Engineer: The target is acyl carrier protein from Pseudomonas: MEDKVLRLIEEAMEADEGTLSVGQPLDWDSIAVVAFMALADEHFGKTLSASRLSNCETVDDVIKLVSE

The starting nanobody, numbered sequentially along its chain, is: QVQLQESGGGLVQPGGSLRLSCAASGFTDSISMVRWYRQAPGEEREFVAFITWRRGITNYADSVKGRFTISRDNGKNTLYLQMNSLKPEDTAVYFCVARLPGARRSWGQGTQVTVSS

In silico complex, binder last:
Amino acid sequence: MEDKVLRLIEEAMEADEGTLSVGQPLDWDSIAVVAFMALADEHFGKTLSASRLSNCETVDDVIKLVSE
Amino acid sequence: QVQLQESGGGLVQPGGSLRLSCAASGFTDSISMVRWYRQAPGEEREFVAFITWRRGITNYADSVKGRFTISRDNGKNTLYLQMNSLKPEDTAVYFCVARLPGARRSWGQGTQVTVSS
């Protein structure tokens, strides 16, 4: 579900719930990327690439990456 | 509703050790990640470490890596932060926090750690 991925991005970035949107530009640091990798494993059992996540420019890019 | 409570702080000499506790109570099924932060007077809160609730995936800030370790109680409702080789710069109030669906970030009182010769 796209909404669940969005909530996990918010948690990884330590942003308040409901403050990010799908088309929004994404500017996250390595700490947030590593947190999202851990959350994706925790919730989806997926191993995501740190380099691919770091190259995502929008929330939608991350949603597409998780959906592969 | 979930409550997280920190404890175990104290005064210790440089090179010493402390174990902090983060006790979770209430409906813990909604917890996905618990983070430890610290804040020295006049400073912004600083990330220390996280652990994911169910799978136990951990990460540490570079400044504490190799010295601090998160672990879990067998009952899985208490997390510990084992702090070894403590330095004066580790002096701070330490917090454990989790985010829940629909909840705004709130900070507890924390537990004071003082590393002083």
């Amino acid at each position: 579900m796209e909404d669940k991925v969005l909530r996990l991005i918010e948690e990884a970035m330590e942003a308040d719930e409901g403050t990010l949107s799908v088309g929004q530009p994404l500017d996250w640091d390595s700490i947030a990327v590593v947190a999202f990798m851990a959350l994706a494993d925790e919730h989806f059992g997926k191993t995501l690439s740190a380099s691919r996540l770091s190259n995502c420019e929008t929330v939608d890019d991350v949603i597409k990456l998780v959906s592969e | 509703q979930v409550q997280l409570q920190e404890s175990g702080g104290g005064l210790v000499q440089p090179g010493g050790s402390l174990r902090l506790s983060c006790a979770a109570s209430g409906f813990t099924d909604s917890i996905s990640m618990v983070r430890w932060y610290r804040q020295a007077p006049g400073e912004e809160r600083e990330f220390v470490a996280f652990i994911t609730w169910r799978r136990g995936i951990t990460n540490y800030a570079d400044s504490v890596k190799g010295r601090f370790t998160i672990s879990r109680d067998n009952g899985k409702n208490t997390l510990y932060l084992q702090m070894n080789s403590l330095k004066p710069e580790d002096t701070a109030v330490y917090f454990c926090v989790a985010r829940l669906p629909g909840a705004r970030r709130s900070w507890g009182q924390g537990t004071q750690v003082t590393v002083s010769s």

Analyst: All structures and binding effects here are computed, not measured, and may be mistaken.

Engineer: The first candidate combines p.Leu100Lys and p.Gly102Leu in CDR3. Leu100 grazes the target's Glu17, and Gly102 hydrogen-bonds to it through its backbone. What happens?

Analyst: The pair comes out ahead in the prediction and becomes the parent sequence. Lys100 rests against the target's Glu14, and Leu102 against Asp16. Added positive charge plausibly suits this acidic loop, but neither mutation can be credited alone.

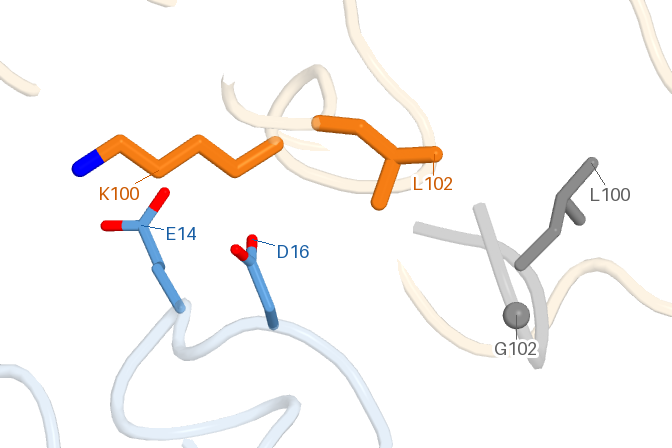
Mutations p.Leu100Lys and p.Gly102Leu near target Glu14 and Asp16, with the old binder laid onto the new pose, old side chains gray, new ones orange and target residues blue. Dashes in these pictures mark polar contacts in a single prediction; the discussion ignores those that don't recur across predictions.

Engineer: What about p.Arg35Tyr in CDR1? Arg35 hydrogen-bonds to the target's backbone at Glu11 and Ala12 and lies against Glu14.

Analyst: Computed binding goes down sharply, and no reliable pose emerges. Tyrosine probably cannot replace arginine's charge and its several hydrogen-bond donors. Arg35 stays.

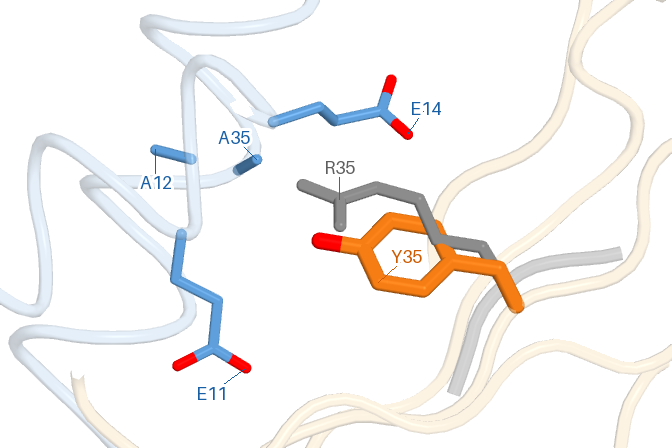
Mutation p.Arg35Tyr laid onto the parent's pose, near target Glu11, Ala12, Glu14 and Ala35.

Engineer: And p.Arg99Val? This CDR3 arginine only brushes the target's Glu10, Glu11 and Glu17.

Analyst: It is predicted to be strongly deleterious, so Arg99 remains. The binder cannot be placed with confidence. Such light contacts hardly explain that, though a nonpolar side chain may sit poorly among these carboxylates.

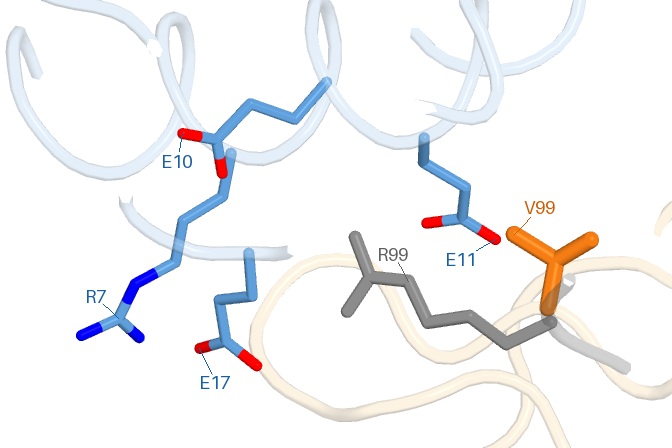
Mutation p.Arg99Val laid onto the parent's pose, near target Arg7, Glu10, Glu11 and Glu17.

Engineer: In CDR2, Trp53 has only marginal contact with the target's Glu42. How does p.Trp53Phe fare?

Analyst: It comes out behind in the prediction and is dropped. Phe53 makes a backbone hydrogen bond to Glu42, while at the target's Glu11, binder Arg99 gains a salt bridge and Ser32 loses a hydrogen bond. These shifts give no clear explanation.

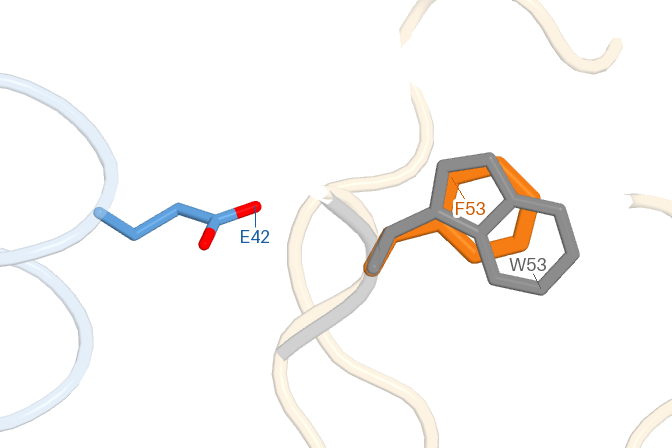
Mutation p.Trp53Phe beside target Glu42.

Engineer: Ser32 in CDR1 hydrogen-bonds to the target's Glu11 and touches His43. What does p.Ser32His do?

Analyst: The predicted effect is strongly negative, so serine is kept. His32 touches both residues and hydrogen-bonds to His43. Binder Arg105 gains a salt bridge to the target's Glu14, which Lys100 no longer touches. The ring may be too bulky here, shifting the binder despite the new bonds.

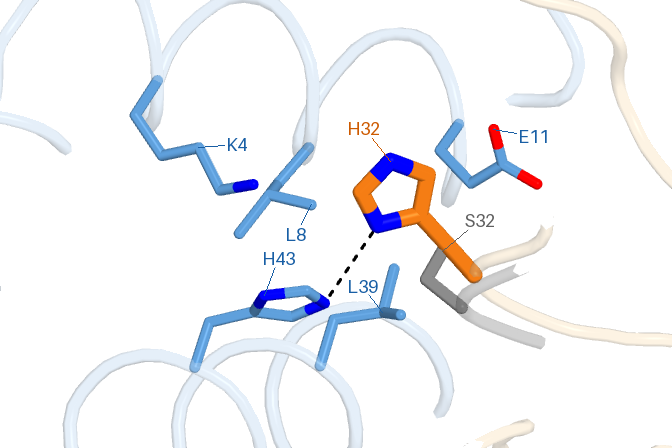
Mutation p.Ser32His among target Lys4, Leu8, Glu11, Leu39 and His43.

Engineer: Consider p.Ile57His in CDR2, where isoleucine lies against the target's Ala38 and Asp41.

Analyst: That candidate is predicted to bind more weakly and is set aside. His57 keeps both contacts and adds a hydrogen bond to Asp41. The contacts don't account for the loss, although shedding water from polar groups can cost more than a new bond repays.

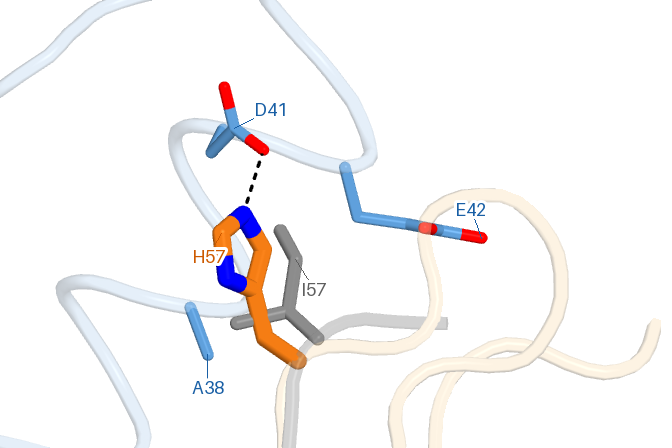
Mutation p.Ile57His near target Ala38, Asp41 and Glu42.

Engineer: Nearby, the binder's Asn59 sits against the target's Val34. What comes of p.Asn59Tyr?

Analyst: Computed binding goes up, and Tyr59 joins the parent sequence. Its partner is still Val34, but an aromatic ring likely covers that nonpolar side chain better than a small amide does.

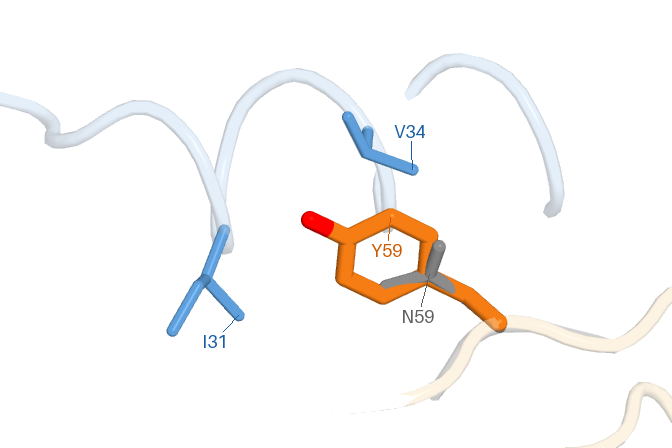
Mutation p.Asn59Tyr near target Ile31 and Val34.

Engineer: Suppose p.Ser32Ile is paired with p.Tyr59Ile. Ser32 now hydrogen-bonds to the target's Glu11 and His43, and Tyr59 covers Val34.

Analyst: The predicted effect is negative, and neither is kept. Ile32 trades those bonds for packing against Glu11 and the target's Leu39, while Ile59 still meets Val34. Binder Thr52, Arg54 and Arg55 lose some contacts with the target's Asp41 and Glu42. Bulk at 32 or the missing ring at 59 could be responsible.

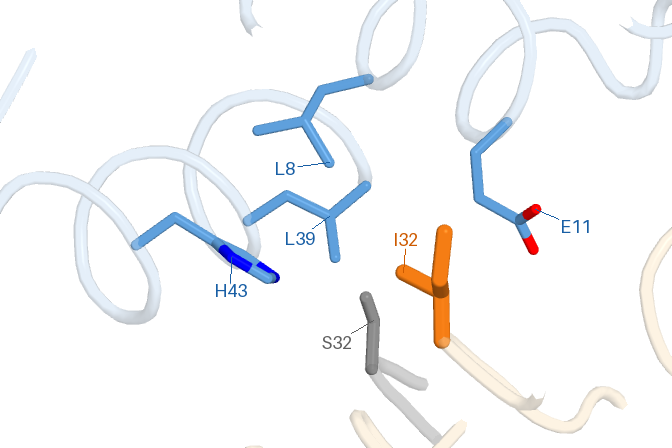
Mutation p.Ser32Ile among target Leu8, Glu11, Leu39 and His43.

Engineer: How about p.Arg54Asn with p.Ile57Asn in CDR2? Arg54 has backbone-mediated hydrogen bonds with the target's Glu42, and Ile57 leans on Ala38 and Asp41.

Analyst: Together they are predicted to be neutral, so the parent sequence stands. Asn54 still bonds to Glu42, and Asn57 swaps packing for a hydrogen bond to Asp41. Binder Ser32 and Thr52 each lose a hydrogen bond, so gains and losses may cancel.

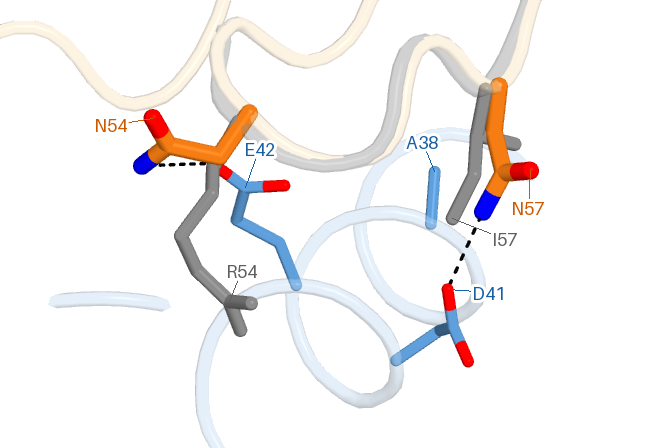
Mutations p.Arg54Asn and p.Ile57Asn near target Ala38, Asp41 and Glu42.

Engineer: The same loop takes p.Thr52Pro and p.Arg55Ile. Thr52 touches the target's Ala38 and hydrogen-bonds to Glu42. Arg55 forms a salt bridge with Asp41, and both packs against and hydrogen-bonds to Asp41 and Glu42.

Analyst: This candidate falls far behind in the prediction, has no dependable pose and is discarded. Proline removes a hydroxyl and may distort the loop, while isoleucine cannot form the salt bridge. Their shares can't be separated.

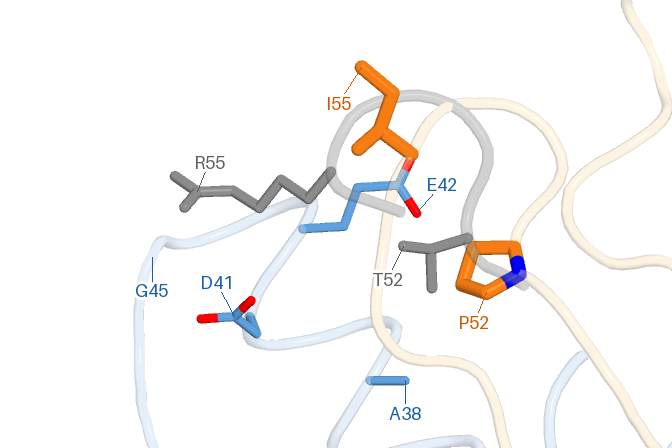
Mutations p.Thr52Pro and p.Arg55Ile near target Ala38, Asp41, Glu42 and Gly45.

Engineer: What if p.Arg55Leu comes with p.Leu102Lys? Arg55 holds the target's Asp41 and Glu42, while Leu102 has no lasting contact in the current model.

Analyst: Computed binding goes down, and the parent sequence is retained. Leu55 keeps Glu42 but loses Asp41, and Lys102 forms a salt bridge with the target's Asp16. The lost bridge may matter more than the new one, though the pairing leaves that uncertain.

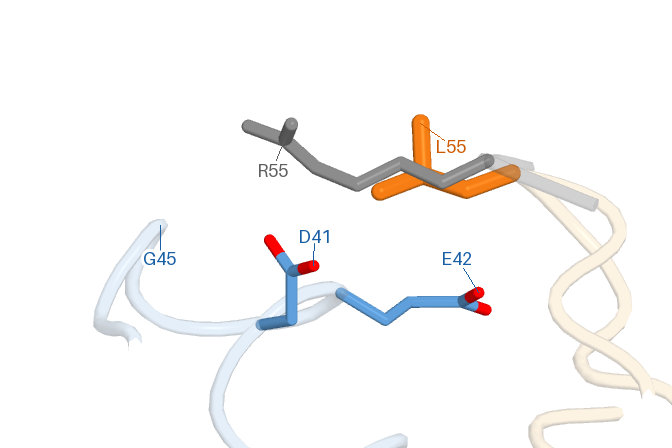
Mutation p.Arg55Leu near target Asp41, Glu42 and Gly45.

Engineer: Now take p.Arg35Phe with p.Arg55Lys. Arg35 binds the target's backbone at Glu11 and Ala12, and Arg55 pairs with Asp41.

Analyst: It is predicted to bind far more weakly, with no trustworthy pose, so both arginines stay. Given the tyrosine result, I suspect Phe35, whose side chain cannot hydrogen-bond to that backbone, but this candidate alone can't settle it.

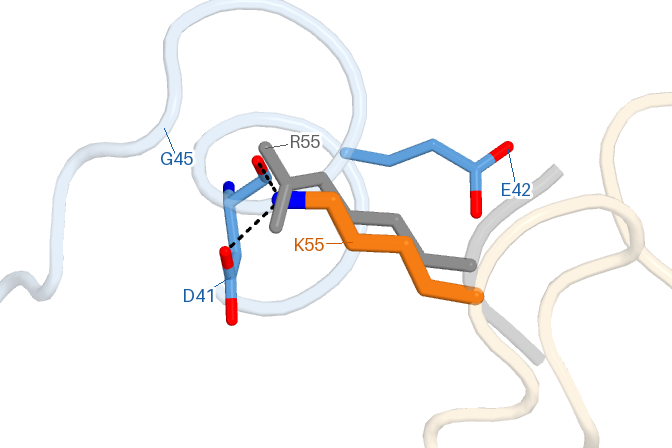
Mutation p.Arg55Lys near target Asp41, Glu42 and Gly45.

Engineer: And p.Gly56Ala with p.Ile57Thr in CDR2? Gly56 skims the target's Glu42, and Ile57 contacts Ala38 and Asp41.

Analyst: Computed binding is essentially unchanged, and the pair isn't adopted. Ala56 has no persistent contact, and Thr57 only grazes Ala38 and Asp41. Isoleucine's packing may contribute little, unless alanine compensates.

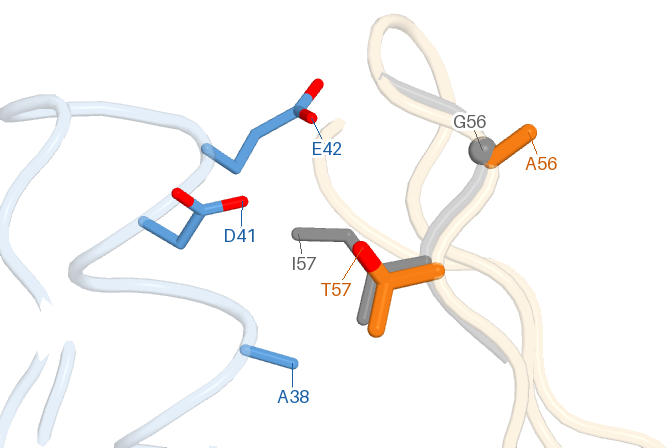
Mutations p.Gly56Ala and p.Ile57Thr near target Ala38, Asp41 and Glu42.

Engineer: Arg99 currently touches the target's Glu11 and hydrogen-bonds to the backbone of Ala15. What does p.Arg99Thr give?

Analyst: It comes out about level in the prediction, so Arg99 carries on. Thr99 touches and hydrogen-bonds to Glu11. Valine is similar in shape but lacks the hydroxyl, which suggests that hydrogen bonding matters here more than charge, although valine was tried in an earlier parent sequence.

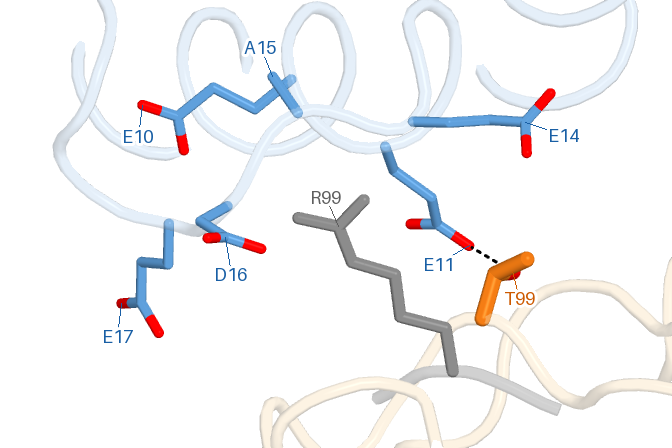
Mutation p.Arg99Thr near target Glu10, Glu11, Glu14, Ala15, Asp16 and Glu17.

Engineer: What about p.Arg55Lys alone, at the residue that grips the target's Asp41 and Glu42?

Analyst: It is predicted to be neutral, leaving the parent sequence unchanged. Lys55 reproduces arginine's contacts, including the salt bridge, so either long cation seems to serve. That points to Phe35 as the problem in the earlier pair.

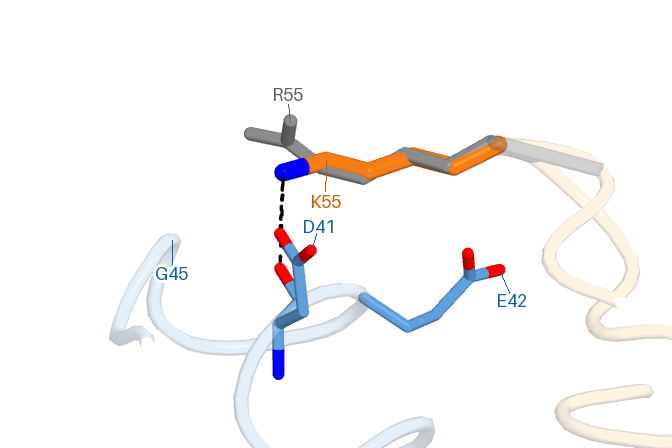
Mutation p.Arg55Lys beside target Asp41, Glu42 and Gly45.

Engineer: How does p.Ile57Trp do, replacing the isoleucine against the target's Ala38 and Asp41?

Analyst: This candidate is predicted to bind more tightly and becomes the parent sequence. Trp57 keeps both contacts and reaches the target's Met37, although binder Ser32 loses its bond to Glu11. The broad indole probably covers nonpolar helix surface that isoleucine, histidine, asparagine and threonine all miss.

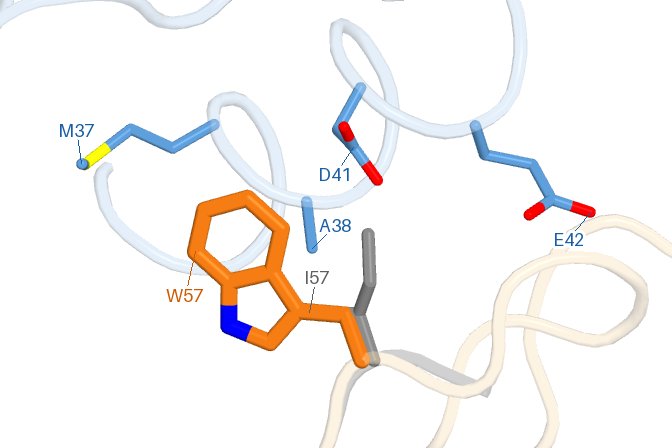
Mutation p.Ile57Trp near target Met37, Ala38, Asp41 and Glu42.

Engineer: Phe50 in CDR2 rests on the target's Val34, Ala35 and Ala38. What is the effect of p.Phe50Val?

Analyst: It is predicted to be severely deleterious, and the pose becomes uncertain. Valine is probably too short to fill the space over those small residues. Phe50 stays.

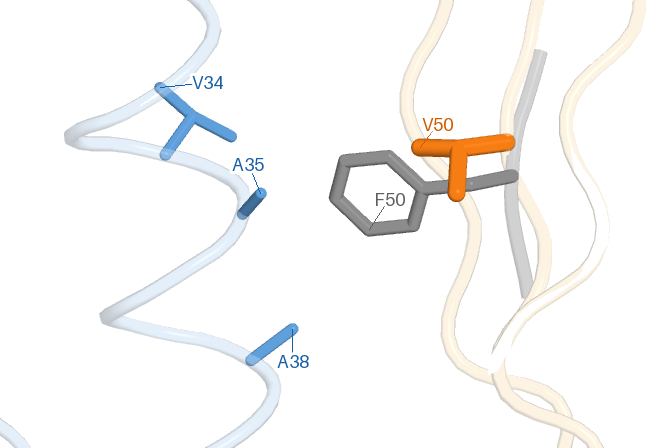
Mutation p.Phe50Val near target Val34, Ala35 and Ala38.

Engineer: Which design is best overall?

Analyst: The one carrying p.Ile57Trp, p.Asn59Tyr, p.Leu100Lys and p.Gly102Leu. It comes out far ahead of the start in the prediction, with a confidently modelled interface: QVQLQESGGGLVQPGGSLRLSCAASGFTDSISMVRWYRQAPGEEREFVAFITWRRGWTYYADSVKGRFTISRDNGKNTLYLQMNSLKPEDTAVYFCVARKPLARRSWGQGTQVTVSS

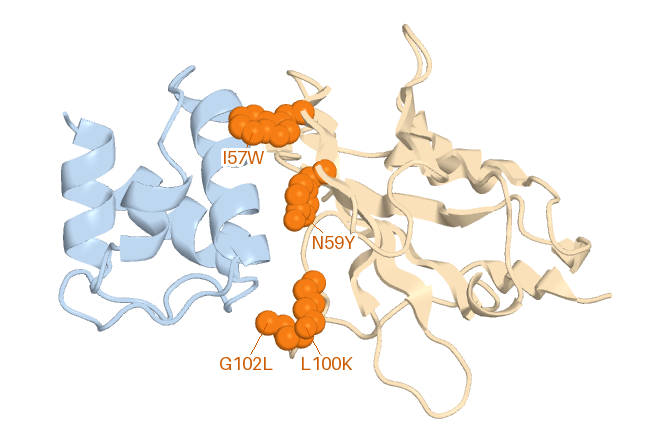
The final complex, with the target pale blue, the binder pale orange and side chains that differ from the start as orange spheres.

Engineer: So what does this target want from a binder?

Analyst: The predictions favor large aromatics over the nonpolar helix face formed by the target's Val34, Ala35, Met37 and Ala38, supplied by binder Phe50, Trp57 and Tyr59. Binder Met33 and Phe47 also touch the target's nonpolar surface, but were never varied.

Around that patch, they favor cations and hydrogen-bond donors. Binder Arg35 holds the target's backbone at Glu11 and Ala12 and, with Tyr37, engages Glu14. Position 55 suits arginine or lysine opposite the target's Asp41, with Thr52 and Arg54 bonding to Glu42. Position 99 accepts arginine or threonine, while Lys100 and Leu102, supported only as a pair, meet the acidic loop.

They disfavor aromatics at 35, valine at 50 or 99, phenylalanine at 53, histidine at 57 and, probably, bulk at 32 or loss of the charge at 55. An extra hydrogen bond or salt bridge does not by itself ensure tighter predicted binding.